Substitutions in a minibinder against a bacterial laminin G domain-containing protein

Target sequence: MLTVDGRQWKEGQSSAGLAEKARALYGERYAEFLDRVQAYAYFPYAVFKDVQDFRNGEIIARFEGLSGRIDQGAGILFNLKPNGDYLTIRANCLENNLVLWKFEKGKRSSVKWVRNTPTATRQWHELKVRIAGTKVEGYLDGKLYLEHTLPEPVSGRIGLWSKADSHMYFADFAATSAD

Starting binder: SVKDIFREQIDFLELLSKTDKSPKRRAGAKEMKEELKILLDNVADDDEPDGDGMTEEEEREMKAEFAELKKEILQ

Predicted structure:
């Protein structure tokens, strides 16, 4: 079982250095304040080491949202390029929506937003991403909610994704290539 | 809004980058400002998913706390 805890993540793409600079120069109280501010733009993720170029197939993960006031997000990251650009389809226990997010040159933009995808906190759910060339699909608990056609075929690394102060359990991460 | 809180930090760090008596602290403030500007670009707008991350009460409390912090740091 892999656990992602935004409060304790130390290997992700975080801005942990901001709080440390603030602490060194302006004191503990400002450092702690800035740490709370930056949480709103914190997207920890873990990359699966054994897959360098996933193109077509399915990626599945189970997740359970335990806590998180700002967010309770669980995502499958894919299309991760060497330059750090990536895509994620994520569920959210607080918002009950499925979103395809694009991270390009460090900037996040929503590509597709599907509302009313029930995602109860403190219950196990299954998130699945299916990829066929330029077509991506997002399934939550076996139901297809999200479909989108990308401008380019998918290729790149894959992993798990979360946001802010989300405390999420992940389990049964599996990827099946159709190549 | 969350963006307003970020902008307040950016503005304050800009001030420190120009007025702090320590060259090391001025340079550090400039670096922190630039990092926050990058993070601000990733904060969602109110009409986007993930935009509901800060309540009005929480924003008010954070703004009040920051006002006290500014006084302490500028001393």
């Amino acid at each position: 079982m892999l656990t992602v805890d935004g409060r304790q993540w130390k290997e992700g793409q975080s801005s942990a250095g901001l709080a440390e600079k603030a602490r060194a120069l302006y004191g503990e109280r400002y450092a702690e304040f800035l740490d709370r501010v930056q949480a709103y733009a914190y997207f920890p993720y873990a990359v699966f080491k054994d897959v360098q170029d996933f193109r077509n197939g399915e990626i599945i993960a189970r997740f359970e949202g335990l806590s998180g006031r700002i967010d309770q997000g669980a995502g499958i990251l894919f299309n991760l390029k060497p330059n750090g650009d990536y895509l994620t389809i994520r569920a959210n226990c607080l918002e009950n929506n499925l979103v395809l997010w694009k991270f390009e040159k460090g900037k996040r933009s929503s590509v597709k937003w599907v509302r009313n995808t029930p995602t109860a906190t403190r219950q196990w759910h299954e998130l699945k991403v299916r990829i066929a060339g330029t077509k991506v699909e997002g399934y939550l608990d076996g139901k297809l909610y999200l479909e989108h056609t990308l401008p380019e075929p998918v290729s790149g690394r894959i992993g798990l994704w979360s946001k802010a102060d989300s405390h999420m359990y992940f389990a049964d991460f599996a990827a099946t290539s159709a190549d | 809004s969350v963006k307003d809180i970020f902008r307040e930090q950016i503005d304050f760090l800009e001030l420190l980058s120009k007025t702090d008596k320590s060259p090391k602290r001025r340079a550090g403030a400039k670096e922190m400002k630039e990092e926050l500007k990058i993070l601000l670009d990733n904060v969602a707008d109110d009409d986007e998913p993930d935009g509901d991350g800060m309540t009005e009460e929480e924003e008010r409390e954070m703004k009040a706390e920051f006002a006290e912090l500014k006084k302490e740091i500028l001393q």

All structures and effects described here were computed, not measured by experiment.

1. The first mutant carried Gly53Asn, at a binder loop glycine that grazed target Tyr40 and Arg69. It was predicted to strengthen binding and became the best design so far. The asparagine hydrogen-bonded to the backbone of target Ile70, probably anchoring the loop.

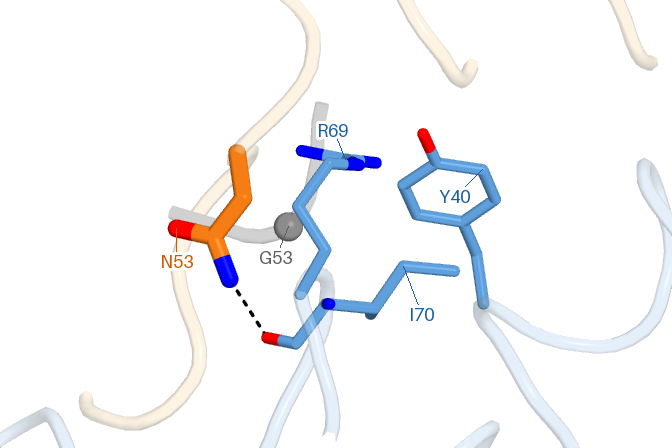
Gly53Asn beside target Tyr40, Arg69 and Ile70, with the old residue gray, the new one orange and the target blue. Dashes in these pictures mark polar contacts in a single prediction; some don't hold up in repeat predictions, and the text doesn't count them.

2. Phe12Glu, Asp20Glu, Arg25Glu and Pro49Glu came together. On the target, Phe12 had brushed Tyr30, Asp20 and Arg25 had hydrogen-bonded to Tyr26, and Pro49 had rested on Val99, Trp101 and Trp113. A large predicted loss ruled them out. Glu49 reached target Arg115, but that salt bridge apparently could not replace the lost hydrogen bonds and nonpolar contacts.

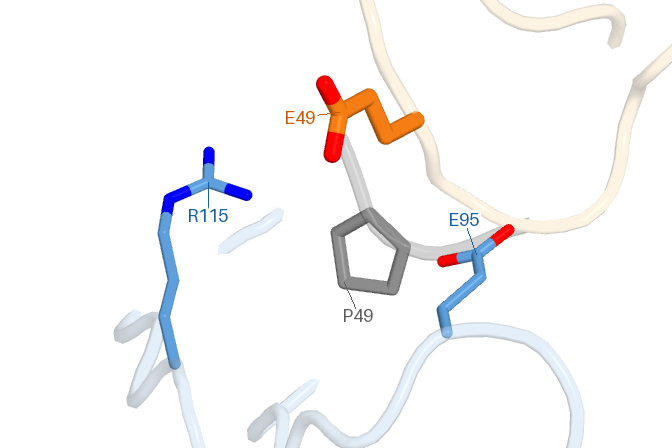
Pro49Glu near target Glu95 and Arg115, with the old binder overlaid on the new pose.

3. Val2Ile enlarged a first-helix residue lying against target Tyr40. Predicted binding was essentially unchanged, and valine stayed. Isoleucine met the same ring, so its extra carbon seemed to add little.

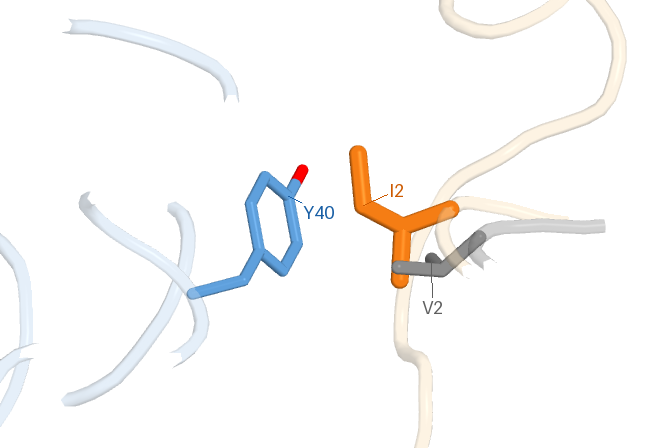
Val2Ile beside target Tyr40.

4. This mutant combined Phe6Leu, Arg25Glu, Asp50Glu and Phe66Lys. On the target, Phe6 had touched Val37, Arg25 had held Leu25 and Tyr26, Asp50 had bound Arg90, Arg108 and Asn92, and Phe66 had covered Tyr30 and Phe33. The set was predicted to destabilize the complex severely and was dropped. Leu6 kept its partner, but Glu25 nearly disengaged, Lys66 lost Tyr30, and Glu50 made no lasting contact. The longer acid may not fit the aspartate's site.

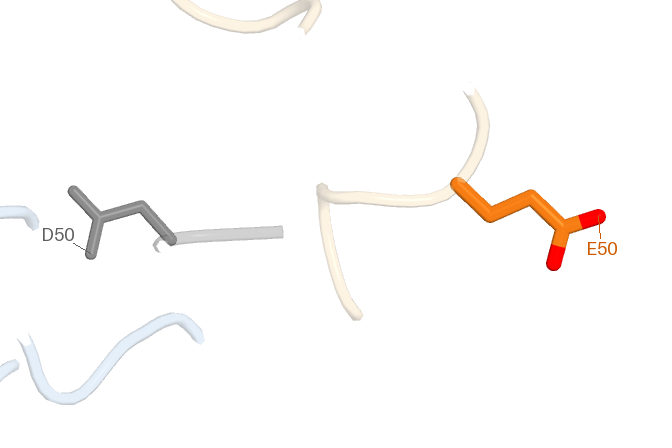
Asp50Glu, with the old binder overlaid on the new pose and no target residue near enough to draw.

5. Leu36Met and Met54Ile altered residues touching target Leu18 and Tyr40, respectively. The pair made no appreciable predicted difference and was set aside. Met36 retained Leu18 while Ile54 only skimmed Tyr40, suggesting some tolerance for nonpolar exchanges.

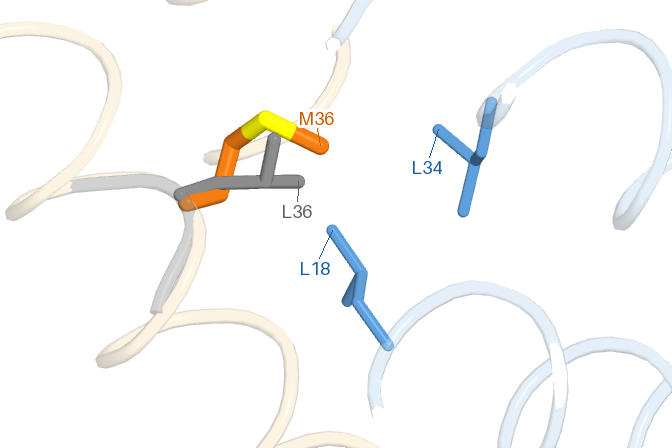
Leu36Met beside target Leu18 and Leu34.

6. Next came Leu16Met, Arg25Tyr, Pro49Gln and Gly51Tyr. Leu16 and Arg25 had contacted target Tyr26, Pro49 had occupied the target's tryptophan patch, and Gly51 had grazed target Glu95. The mutant was predicted to bind worse and was discarded. Tyr25 preserved most contacts and Tyr51 leaned on Glu95, but Met16 and Gln49 made only faint contact, possibly costing hydrophobic burial.

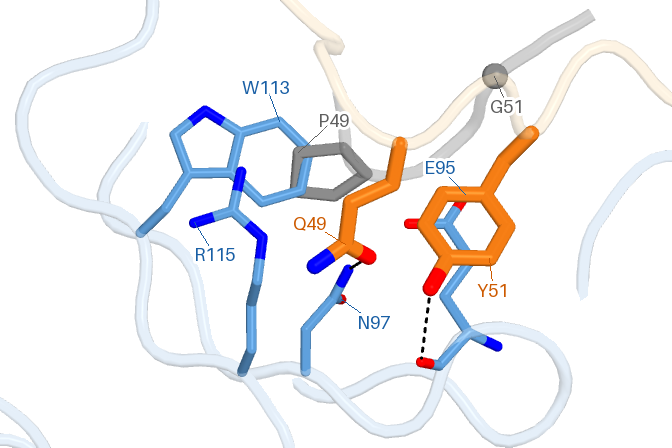
Pro49Gln and Gly51Tyr near target Glu95, Trp113 and Arg115, with the old binder overlaid on the new pose.

7. Met32Gln and Phe66Val replaced a methionine nestled among target Leu18, Lys21 and Ala22 and the ring covering target Tyr30 and Phe33. They were predicted to weaken binding and were not kept. Gln32 added a hydrogen bond to Leu18's backbone, but Val66 no longer reached Tyr30. Either the added polarity or the smaller side chain could be responsible.

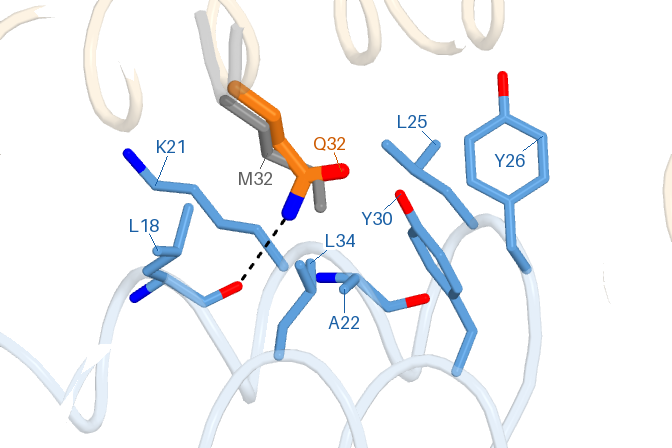
Met32Gln with surrounding target residues, including Leu18, Lys21 and Ala22.

8. Glu35Ala, Asp50Glu, Phe66His and Leu69Lys were tested jointly. Glu35 had paired with target Lys21, Asp50 with target Arg90 and Arg108, and Phe66 and Leu69 had shared target Tyr30 and Phe33. Predicted binding fell sharply, so none was retained. The salt bridges from positions 35 and 50 vanished, His66 lost Tyr30, and Lys69 put positive charge beside target Arg29, all plausible costs.

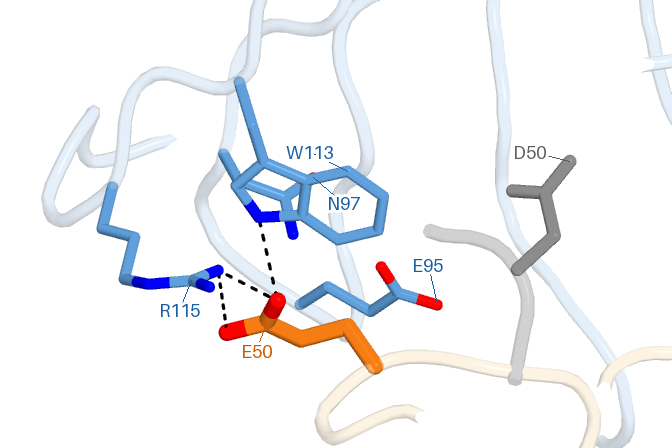
Asp50Glu near target Glu95, Asn97, Trp113 and Arg115, with the old binder overlaid on the new pose.

9. Leu36Met and Met54Ile returned alongside Asp46Pro and Leu69Ile. On the target, Leu36 had touched Leu18, Met54 had met Tyr40, and Leu69 had lain against Arg29, Tyr30 and Phe33; Asp46 had no steady partner. A predicted gain made this the best design so far. Ile69 kept the same neighbors, and Pro46 stayed out of contact. Nearby, Asp50 and Gly51 gained hydrogen bonds to target Trp101 and Glu95, respectively, although Asn53 lost its bond to Ile70. Proline may have steadied the loop, but its effect was not isolated.

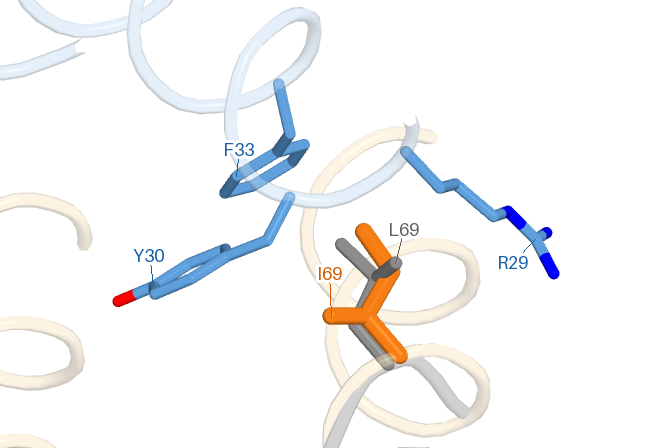
Leu69Ile beside target Arg29, Tyr30 and Phe33.

10. Phe6Ile removed a ring that now touched target Val37 and Tyr40. It was predicted to destabilize the complex, and phenylalanine remained. Isoleucine reached only Val37, probably filling the space less well.

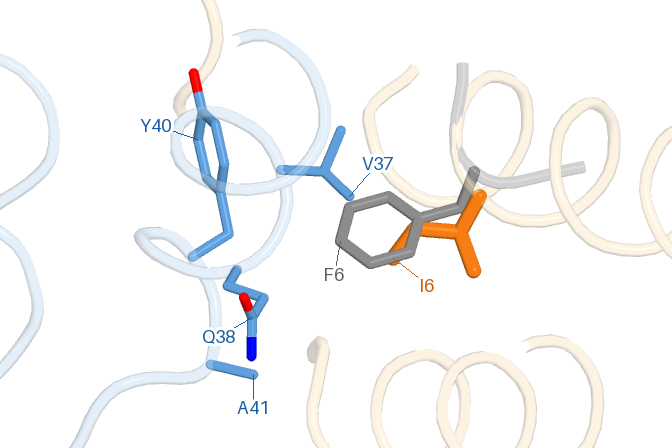
Phe6Ile beside target Val37, Gln38, Tyr40 and Ala41.

11. This mutant bore Glu14Asp, Glu35His, Asn53Gly and Thr55Ser. Glu35 had formed a salt bridge with target Lys21 and Asn53 a backbone-mediated hydrogen bond with target Arg69, while Glu14 and Thr55 lacked stable contacts. The result was a predicted loss, and it was dropped. His35 lay against target Leu18 instead, and Gly53 merely brushed target Tyr40. The missing polar links were the likeliest cause.

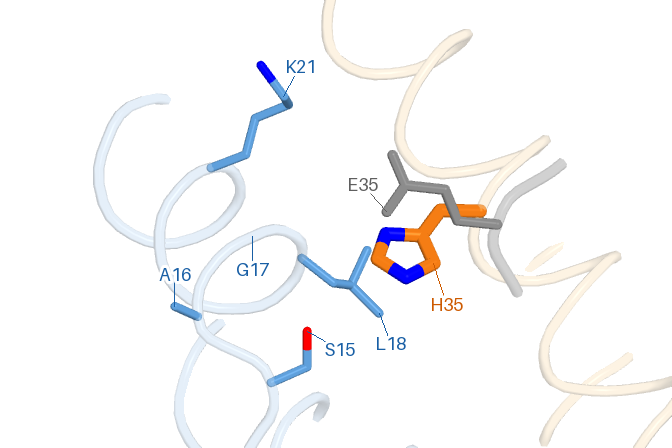
Glu35His near target Ser15, Ala16, Leu18 and Lys21.

12. Pro49Ala and Glu65Ile changed the proline on target Val99, Trp101 and Trp113 and a glutamate paired with target Arg36. The mutant was predicted to bind far worse and was rejected. Ala49 left the patch, while Ile65 touched target Phe33 but could form no salt bridge. Either loss may have mattered, though every mutant lacking Pro49 had fared poorly.

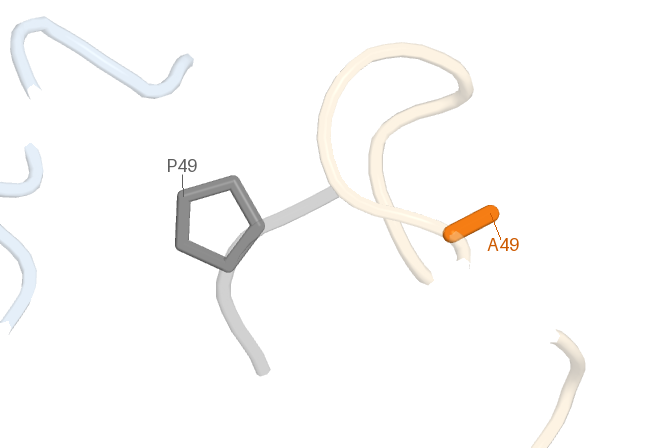
Pro49Ala, with the old binder overlaid on the new pose and no target residue near enough to draw.

13. Arg25Tyr was tried alone, replacing an arginine that lay along target Leu25 and Tyr26 and hydrogen-bonded to both. Predicted binding held level, and arginine was kept. Tyrosine lost the bond to Leu25 but still covered both residues, suggesting that bulk mattered more than positive charge.

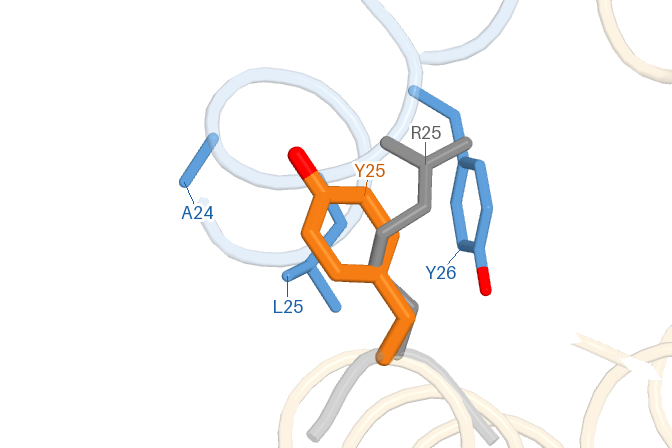
Arg25Tyr beside target Ala24, Leu25 and Tyr26.

14. Val43Ala trimmed a loop residue in marginal contact with target Ala41. It was predicted to weaken binding and was not adopted. Alanine grazed target Arg108, which explains little. Asp50 and Gly51 lost their recently gained hydrogen bonds, so valine may have supported the loop's shape.

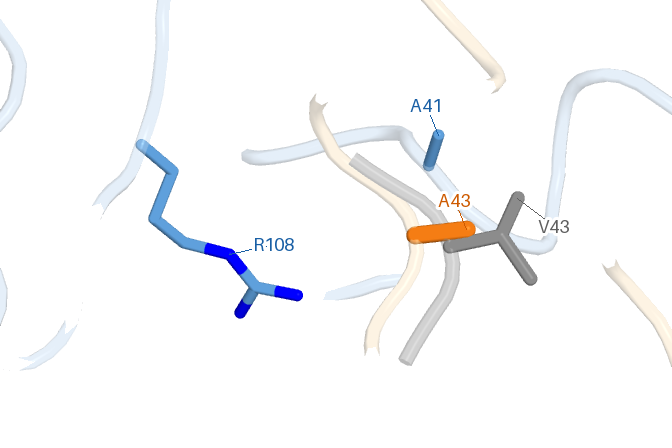
Val43Ala near target Ala41 and Arg108.

15. Lys24His exchanged a lysine resting against target Leu25. The prediction showed neither gain nor loss, so lysine stayed. Histidine made only slight contact with Leu25, implying that this interaction contributed little.

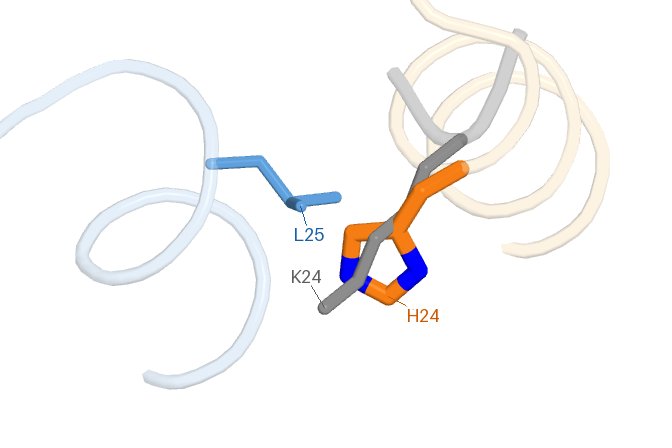
Lys24His beside target Leu25.

16. Met36Phe and Gly51Ala altered a methionine against target Leu18 and a glycine whose backbone bonded to target Glu95. Together they were predicted to destabilize the complex and were discarded. Phe36 additionally reached target Leu34 and Val37, but the Glu95 bond disappeared, as did Asp50's bond to target Trp101. The ring may have crowded its site, or alanine may have strained the loop.

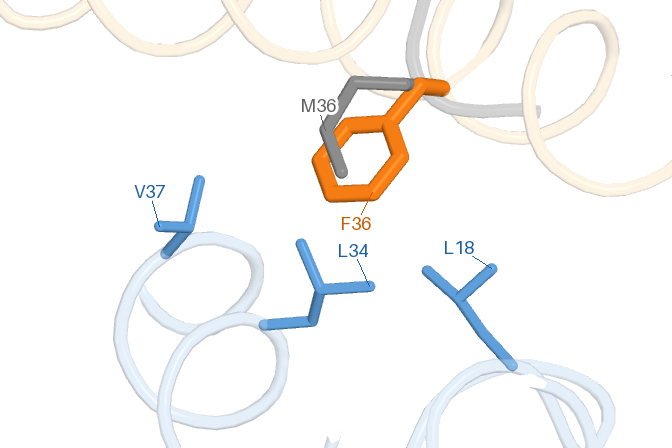
Met36Phe among target Leu18, Leu34 and Val37.

17. Leu13Gln and Ala44Lys replaced residues that only skimmed target Tyr30 and Arg108, respectively. This mutant was predicted to bind better and was kept. Gln13 hydrogen-bonded to Tyr30, while Lys44 lay along target Trp101 and Arg108 and bonded to the arginine's backbone. These additions apparently outweighed the like charges and some contacts lost elsewhere, though neither substitution was tested alone.

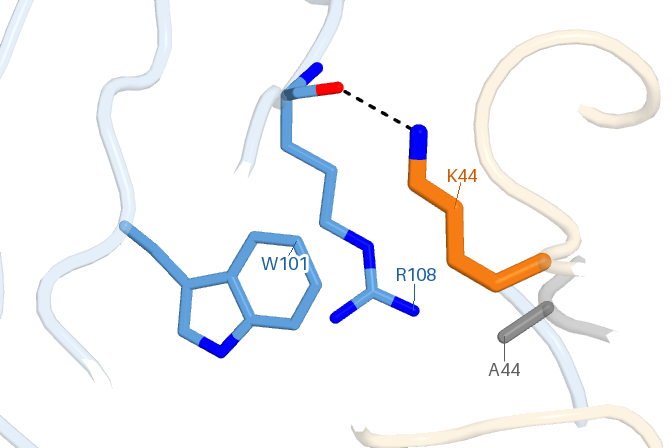
Ala44Lys beside target Trp101 and Arg108.

The best design overall carried Leu13Gln, Leu36Met, Ala44Lys, Asp46Pro, Gly53Asn, Met54Ile and Leu69Ile. It was predicted to bind far better than the starting binder, with a confidently modelled interface.

Final binder: SVKDIFREQIDFQELLSKTDKSPKRRAGAKEMKEEMKILLDNVKDPDEPDGDNITEEEEREMKAEFAEIKKEILQ

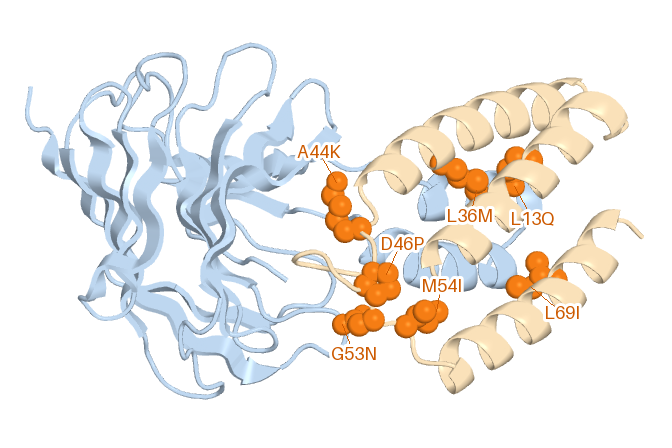
The final complex, with the target pale blue, the binder pale orange and the substituted side chains as orange spheres.

Against the target's helices, the predictions favored nonpolar binder residues: Phe6 on Val37, Met32 and Met36 on Leu18, and Phe66 and Ile69 on Tyr30 and Phe33. Around these, they favored binder Glu35 and Glu65 opposite target Lys21 and Arg36, Gln13 bonding to target Tyr30, and a bulky residue at position 25.

In the binder's loop, they favored Pro49 on the target's tryptophans and the short acid Asp50 between target Arg90 and Arg108. Val43, Lys44, Gly51 and Asn53 appeared to support this anchor.

Binder positions 2 and 24 tolerated the changes tried. The predictions argued against shrinking Phe6 or Val43, replacing Pro49 or Phe66, lengthening Asp50 and removing salt bridges. Only the first two of these were tested singly, so the others remain inferences from combined substitutions.